The surface this minibinder covered was a stretch of β-sheet with an exposed edge, flanked by helices and by loops bearing histidine, tyrosine and arginine side chains. It belonged to an SCP domain-containing protein from Pseudomonadaceae. Every structure and every effect on binding described here was predicted by computation, and none was measured.

Target sequence: MRGDTCGKARRPDNGKIATRQSGTILQHETAPMPTRYLPHCLAVLLLSACASASAQQTPHAKAPGSRLATAEVQTLLHEHNRARAAVGVAPLQWSAPVAKTAQRWADHLATSSCRMQHSRGSGYGENLFIGTAGHYGVKDAALAWEQEKRLYRGGVLKVGKTQGIGHYTQMVWRDTRRLGCARSQCSNRVIVVCNYEPAGNYLGKAPY

Starting binder sequence: MRRRFDGFITLEELLFLAKENEELLRDVREILREIEDDDDEERRRRFREFIRGIRYERDEDGNIKISYTEFN

Predicted starting complex, target first:
Amino acid sequence: MRGDTCGKARRPDNGKIATRQSGTILQHETAPMPTRYLPHCLAVLLLSACASASAQQTPHAKAPGSRLATAEVQTLLHEHNRARAAVGVAPLQWSAPVAKTAQRWADHLATSSCRMQHSRGSGYGENLFIGTAGHYGVKDAALAWEQEKRLYRGGVLKVGKTQGIGHYTQMVWRDTRRLGCARSQCSNRVIVVCNYEPAGNYLGKAPY
Amino acid sequence: MRRRFDGFITLEELLFLAKENEELLRDVREILREIEDDDDEERRRRFREFIRGIRYERDEDGNIKISYTEFN
């Protein structure tokens, strides 16, 4: 969906749009728990053995913030973080608040015109994907965005030169910490929205 | 065979797909209206970016499935 507002009187701001407005803060939600404890032979003494055995709770039932299934969340994190590792930047962590915002926008698109249109006012970075329902899913969205790497020649983002690479550069934007995504469906289309905090794609800066 | 990333569709493929997909036809009409007041260079650039974001493939029954990222 595009152009909810009358925007035709002005040329779309390719440079400004290419900056991909970007949001803010990221929660630490990388992968459930690094506590691969070695066997907890410490179920001992003086201490409650149960307490020791559960010292590394994987504490957070993952509330995704959106209606994505846990497997879909894991897929989106994995694809993003694989792309980030390939260029030496730290992994993103999932953020339920960021995903909640993505879900509101995905639902808005699904109940209005079922078309691509960026949200406004959140301050997050945003990637959108639409595909035939029942055929495409969140992995396809992430792969489609990542494939733009083949067109990125390195260096800082420049006015008028971010078309066709901006989804990838947002995925690997070094200063972005948090990812939150959502899915909706309308007509024969699935809509995938990912929001990024802090936003990336600032002109004059390189993603890594 | 599934289209690869570097197998961007041609204008002829776009016209074929739009005849077969009413939603895509509406999107094509909308982008054309949005760029009608741009100069020729900007119009071509924006239309190429729209086309660049489109993929299609056939499922096991031969039905066309279309996906795209945003168009600017």

In the starting model, the second strand of the 72-residue binder paired with the target's backbone at Ile130 and Thr132, while acidic residues on its second helix met the target's Arg115 and Arg189. Each variant was built on and compared with the template, meaning the best design up to that point.

The first substitution, Glu57Tyr, replaced a glutamate in the binder's first strand that lay against the target's His135 and hydrogen-bonded to it. Under Glu57Tyr, the predicted interface became weaker. The variant could not be placed reliably on the target, so its contacts were unknown, but a bulky ring may have been a poor replacement for a carboxylate next to histidine.

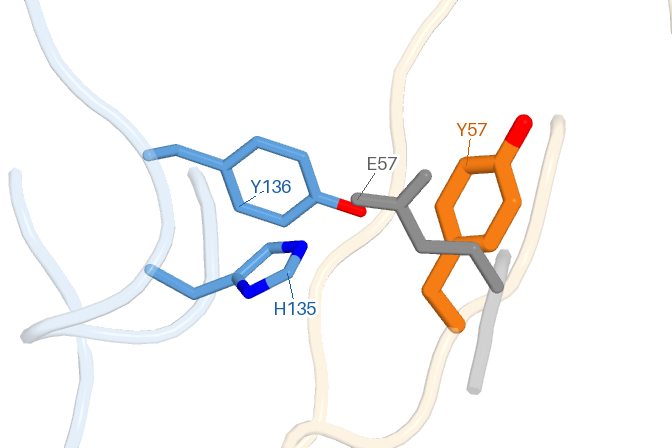
Glu57Tyr laid onto the template's pose near the target's His135 and Tyr136, with the old side chain gray, the new one orange and target residues blue. Each close-up shows one of several predicted models, with close polar atoms joined by dashes; the text follows the consensus of the predictions, so the two can differ.

Glu70Arg reversed the charge of a second-strand residue that rested on the target's Met116 and His118. The thing to know about Glu70Arg is that it weakened the modelled interaction. Again no dependable binding arrangement emerged. Arginine's length, its positive charge or both may have been hard to accommodate there.

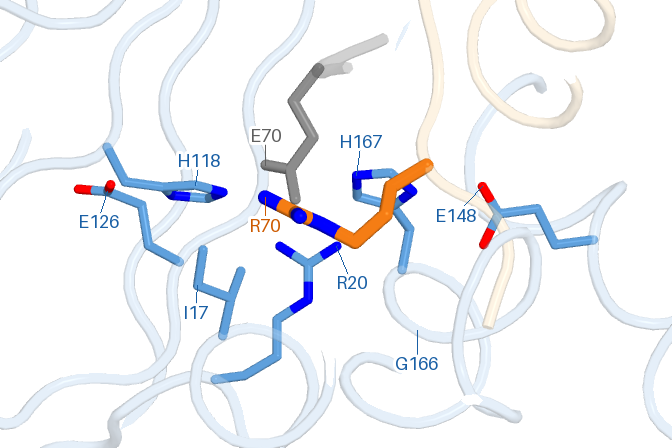
Glu70Arg laid onto the template's pose, with target residues including His118, Glu126 and His167.

Glu36Ile and Asp37Asn came together, at the end of the binder's second helix and in the following loop, where neither original residue kept hold of the target. With this pair, the binder was predicted to grip about the same, and the template stood. The new residues made no lasting contact either. The binder shifted, and its Phe71 took over from Glu49 in touching the target's Gln163.

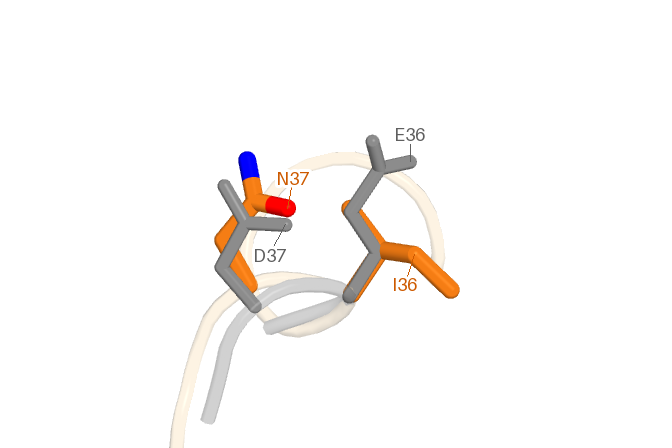
Glu36Ile and Asp37Asn, with the old binder laid onto the new pose and no target residue near enough to draw.

Ser67Gly removed a small second-strand side chain that sat against the target's Phe129 and Tyr136. The substitution made predicted binding weaker and left the binder's placement uncertain. Glycine has no β-carbon to offer those rings and tends to destabilize strands, either of which could explain the loss.

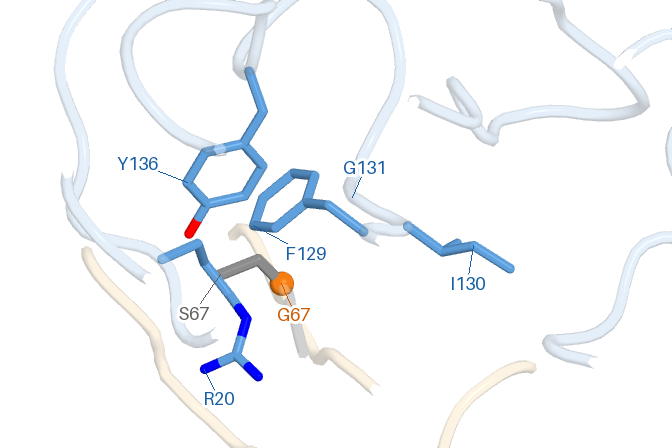
Ser67Gly beside target residues including Phe129, Ile130, Gly131 and Tyr136.

Glu34Asp shortened an acid on the second helix that had no consistent partner on the target. Set against the template, this variant was an equivalent binder in the prediction and was not kept. In a shifted pose, Asp34 formed a salt bridge with the target's Arg115, and the binder's Arg52 reached the target's Gln163. Exposed salt bridges compete with water, which may be why this one added little.

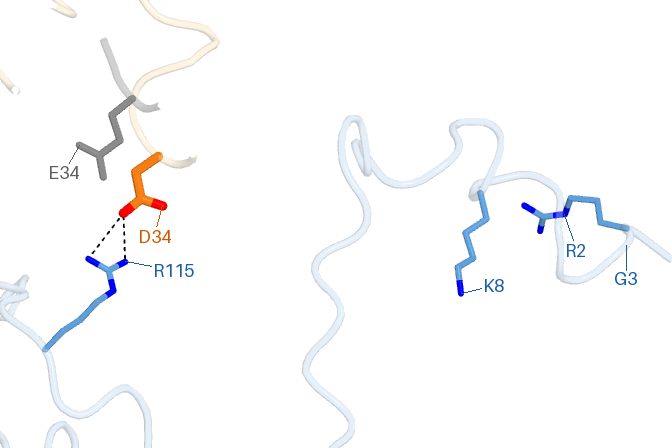
Glu34Asp with the target's Arg115, Arg2, Gly3 and Lys8.

Arg52Lys altered a third-helix residue that only grazed the target's Leu151 and Gly164. Under Arg52Lys, the computed interface became neither stronger nor weaker, so arginine stayed. A conservative change at the rim could plausibly be neutral, although the variant's pose was too uncertain to support that explanation.

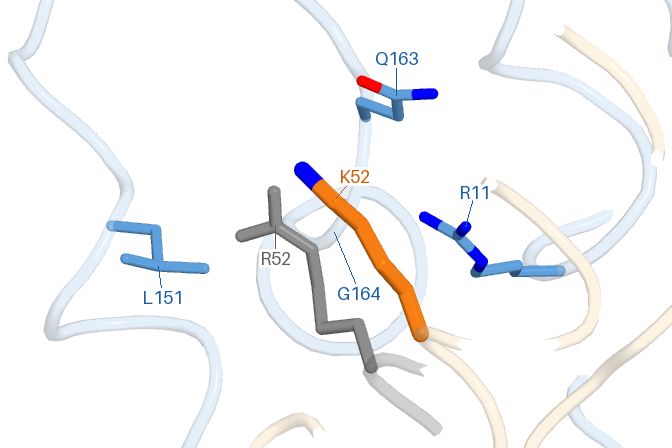
Arg52Lys near the target's Arg11, Leu151, Gln163 and Gly164.

Lys65His changed a second-strand residue that nestled among the target's Thr132, His135 and Tyr136, with a hydrogen bond from its backbone to that tyrosine. This substitution strengthened the predicted interaction, and it entered the template. His65 kept the same contacts, while the pose adjusted and the binder's Glu57 gained a hydrogen bond to the target's Tyr136. A compact ring probably suited this aromatic patch better than a flexible, charged chain.

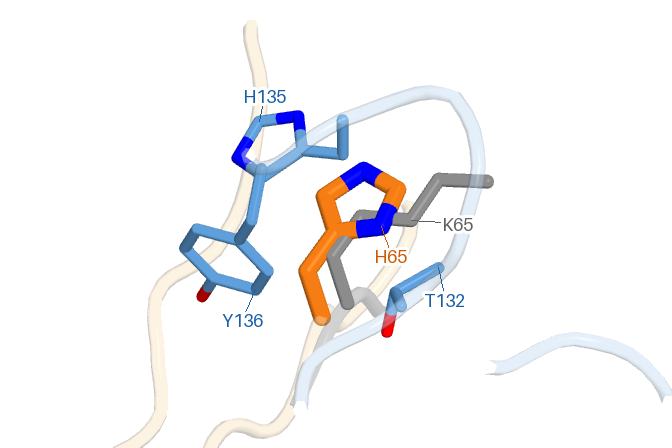
Lys65His among the target's Thr132, His135 and Tyr136.

Glu23Asp shortened a second-helix acid that leaned on the target's Arg189, formed a salt bridge with it and hydrogen-bonded to the backbone of neighboring Asn188. With Glu23Asp, the binder gripped the target better in the model, and the change was carried forward. Asp23 kept both interactions with the arginine but now hydrogen-bonded to the target's Ser187. The shorter chain may have held its charge in place with less flexibility to give up.

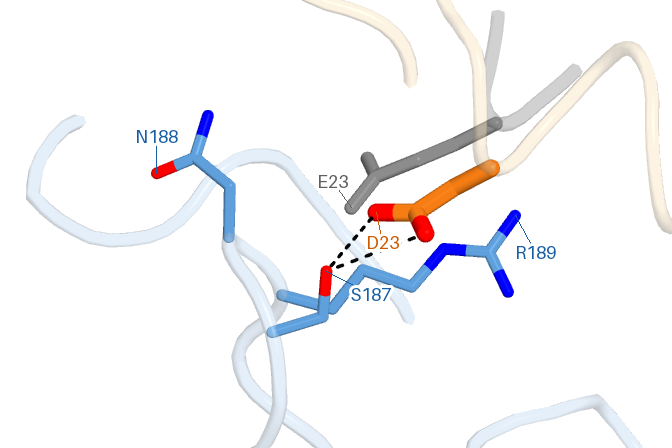
Glu23Asp next to the target's Ser187, Asn188 and Arg189.

Tyr68Leu and Glu70Ala were made together in the second strand. Tyr68 had touched the target's Met116, Ile130 and Arg189, pairing backbones with Ile130 and hydrogen-bonding to Arg189. Glu70 had rested on the target's Met116, with its backbone bonded to His167. The pair made predicted binding stronger, and both joined the template.

Leu68 kept only the interactions with Ile130. Ala70 retained the glutamate's contacts, touched the target's His118 and Leu128, and paired backbones with Leu128. The binder's Asp27 also gained a salt bridge to the target's Arg115. Smaller side chains may have let the strand settle closer, but neither substitution could be credited alone.

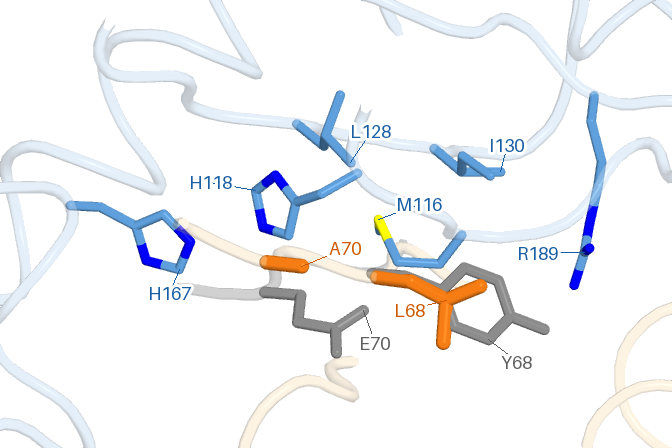
Tyr68Leu and Glu70Ala with the target's Met116, His118, Leu128, Ile130, His167 and Arg189.

Arg29Glu reversed a charge on the second helix, at a position with no sustained target contact. Set against the template, the variant was a far weaker predicted binder. Glu29 found no steady partner either, but the pose moved and the salt bridge from the binder's Asp27 to the target's Arg115 disappeared. The binder's Arg26 also moved away from the target's Arg189, which should have eased repulsion. These contacts did not explain so large a drop; another acid on an already acidic helix may have disturbed the binder itself.

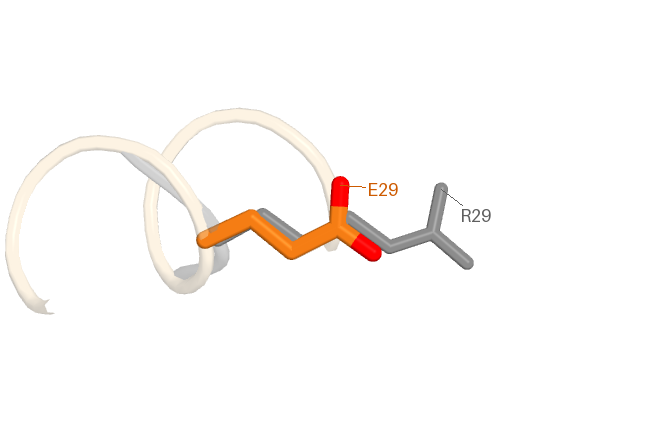
Arg29Glu, with the old binder laid onto the new pose and no target residue within drawing range.

Leu25Arg put a charge in place of a hydrophobic residue on the same helix, also without a regular target contact. Under Leu25Arg, the modelled interface became stronger, and this variant became the template. Arg25 did not engage the target, and the binder lost the contacts of Ala70 with the target's Leu128 and a backbone hydrogen bond from Phe71 to the target's His118. The contacts therefore gave no reason for the gain, though better charge balance along the helix was one possibility.

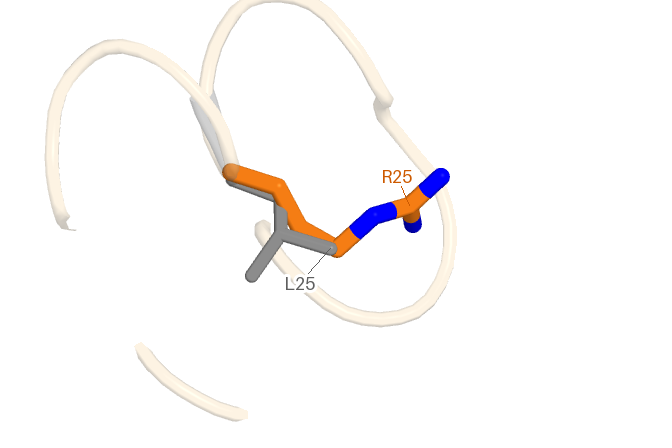
Leu25Arg, with no target residue close enough to show.

Asp23Glu and Leu68Arg came next as a pair. Asp23 had engaged the target's Ser187 and Arg189, while Leu68 lay on the target's Ile130 and paired with its backbone. The thing to know about this pair is that it greatly weakened the predicted interaction.

Glu23 resumed its earlier contacts. Arg68 kept the backbone pairing and touched the target's Met116 and Ile130, but brought a positive charge close to Arg189. The pose shifted, and the binder's Asp27 and Glu30 both lost the target's Arg115. Repulsion between the arginines was a likely contributor, but the variant also undid a favorable change at position 23, so the blame could not be divided.

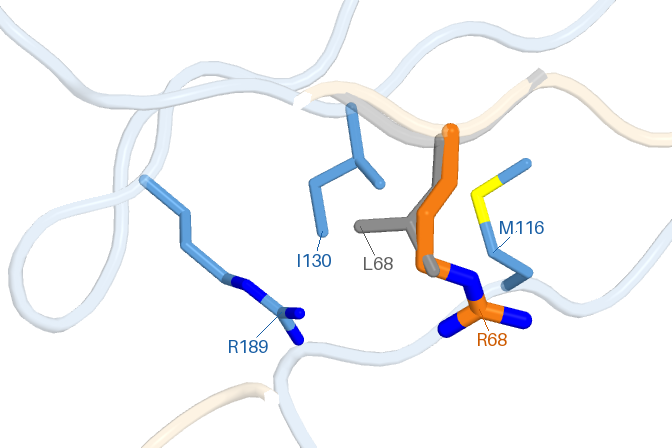
Leu68Arg near the target's Met116, Ile130 and Arg189, with the old binder laid onto the new pose.

Ile66Val trimmed a second-strand residue that held the target's Thr132 through backbone hydrogen bonds. With Ile66Val, the binder was expected to grip about the same, and isoleucine remained. Val66 preserved those bonds, although the pose moved and the binder's Asp23 lost its salt bridge to the target's Arg189. Both side chains are β-branched and favor strands, which probably sufficed for a position working through its backbone.

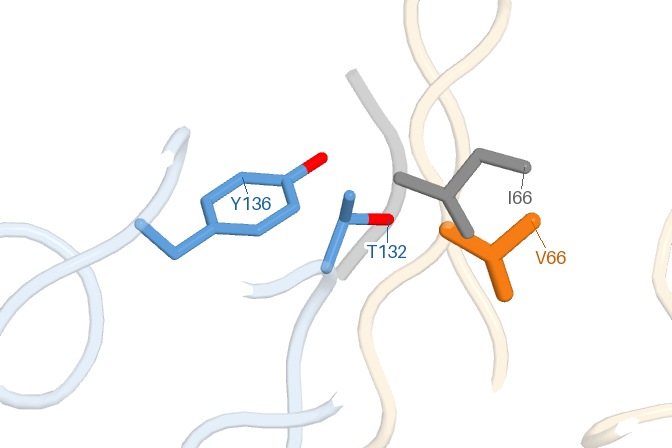
Ile66Val beside the target's Thr132 and Tyr136.

Arg45Asn replaced a third-helix residue that just brushed the target's Gln163. It made computed binding no different to speak of and was not adopted. Asn45 had no persistent contact. As the pose shifted, the binder's Glu49 lost a hydrogen bond to that glutamine and its Phe71 met the target's Met116, perhaps an even trade.

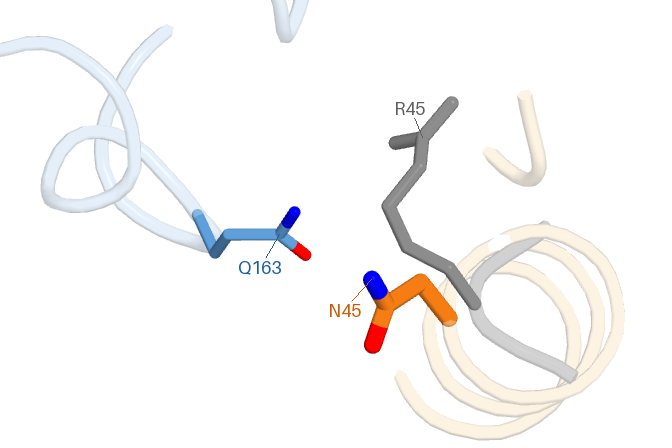
Arg45Asn near the target's Gln163.

Ser67Ala removed the hydroxyl from the serine lying against the target's Phe129 and Tyr136. Set against the template, the Ser67Ala variant was a stronger binder in the prediction, and it was kept. Ala67 touched both rings. In the adjusted pose, the binder's Thr69 reached the target's His167 and Ala70 regained its contact and backbone pairing with the target's Leu128, while Glu57 stopped resting on the target's His135. Taken with the glycine result, this suggested that the site favored a β-carbon but had little use for a polar hydroxyl.

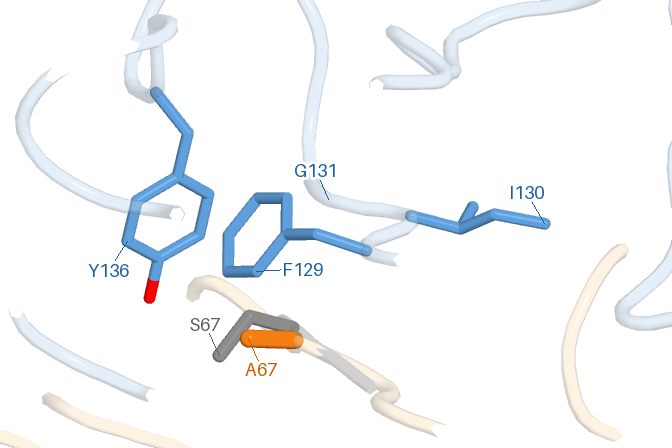
Ser67Ala with the target's Phe129, Ile130, Gly131 and Tyr136.

Phe5Gln changed a loop residue near the binder's N-terminus that by then lay across the target's Tyr136, Asp140, Ala144 and Gln147, with its backbone hydrogen-bonded to Gln147. Under Phe5Gln, the predicted interface became weaker. Gln5 maintained none of those contacts, and the binder's Asn72 lost a backbone hydrogen bond to the target's Asn201. A flexible polar chain apparently could not cover the patch as the flat ring had.

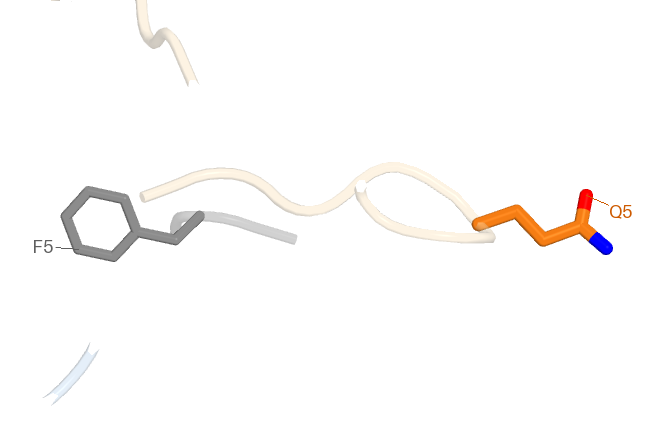
Phe5Gln, with the old binder laid onto the new pose and no target residue near enough to appear.

The best design overall was the template as it stood after Ser67Ala, carrying Glu23Asp, Leu25Arg, Lys65His, Ser67Ala, Tyr68Leu and Glu70Ala. It was predicted to bind far better than the starting design, and its interface was modelled with confidence.

Final binder sequence: MRRRFDGFITLEELLFLAKENEDLRRDVREILREIEDDDDEERRRRFREFIRGIRYERDEDGNIHIALTAFN

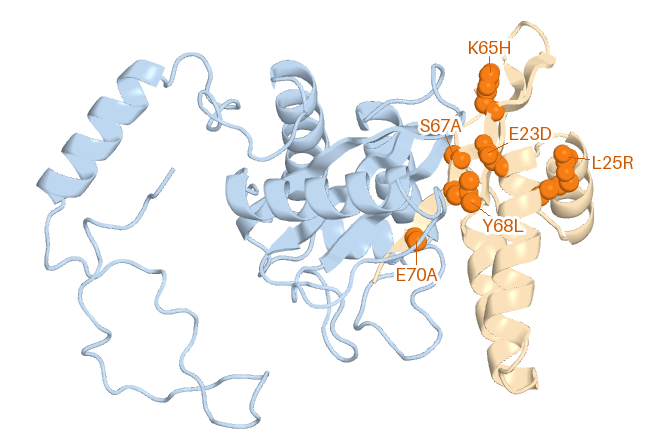
The whole final complex, with the target pale blue, the binder pale orange and the side chains that differ from the start shown as orange spheres.

What the predictions favored was a binder strand, positions 65 to 72, pairing with the target's backbone at Thr132, Ile130, Leu128 and Glu126. Along that strand they preferred histidine to lysine at 65, accepted isoleucine or valine at 66, and chose alanine over serine or glycine at 67. Leucine at 68 and alanine at 70 were favored as a pair. Around the strand, they favored an aromatic ring at binder position 5, glutamate at 57 beside the target's His135 and Tyr136, and a short acid at 23 facing the target's Ser187 and Arg189. Arginine did better than the alternatives tried at binder positions 25 and 29, despite making no steady contact.

The choices to avoid, by these predictions, were glycine at 67, arginine at 70, tyrosine at 57, glutamine at 5 and especially glutamate at 29. A positive charge at 68, next to the target's Arg189, also looked unfavorable, although it was only tested alongside another substitution.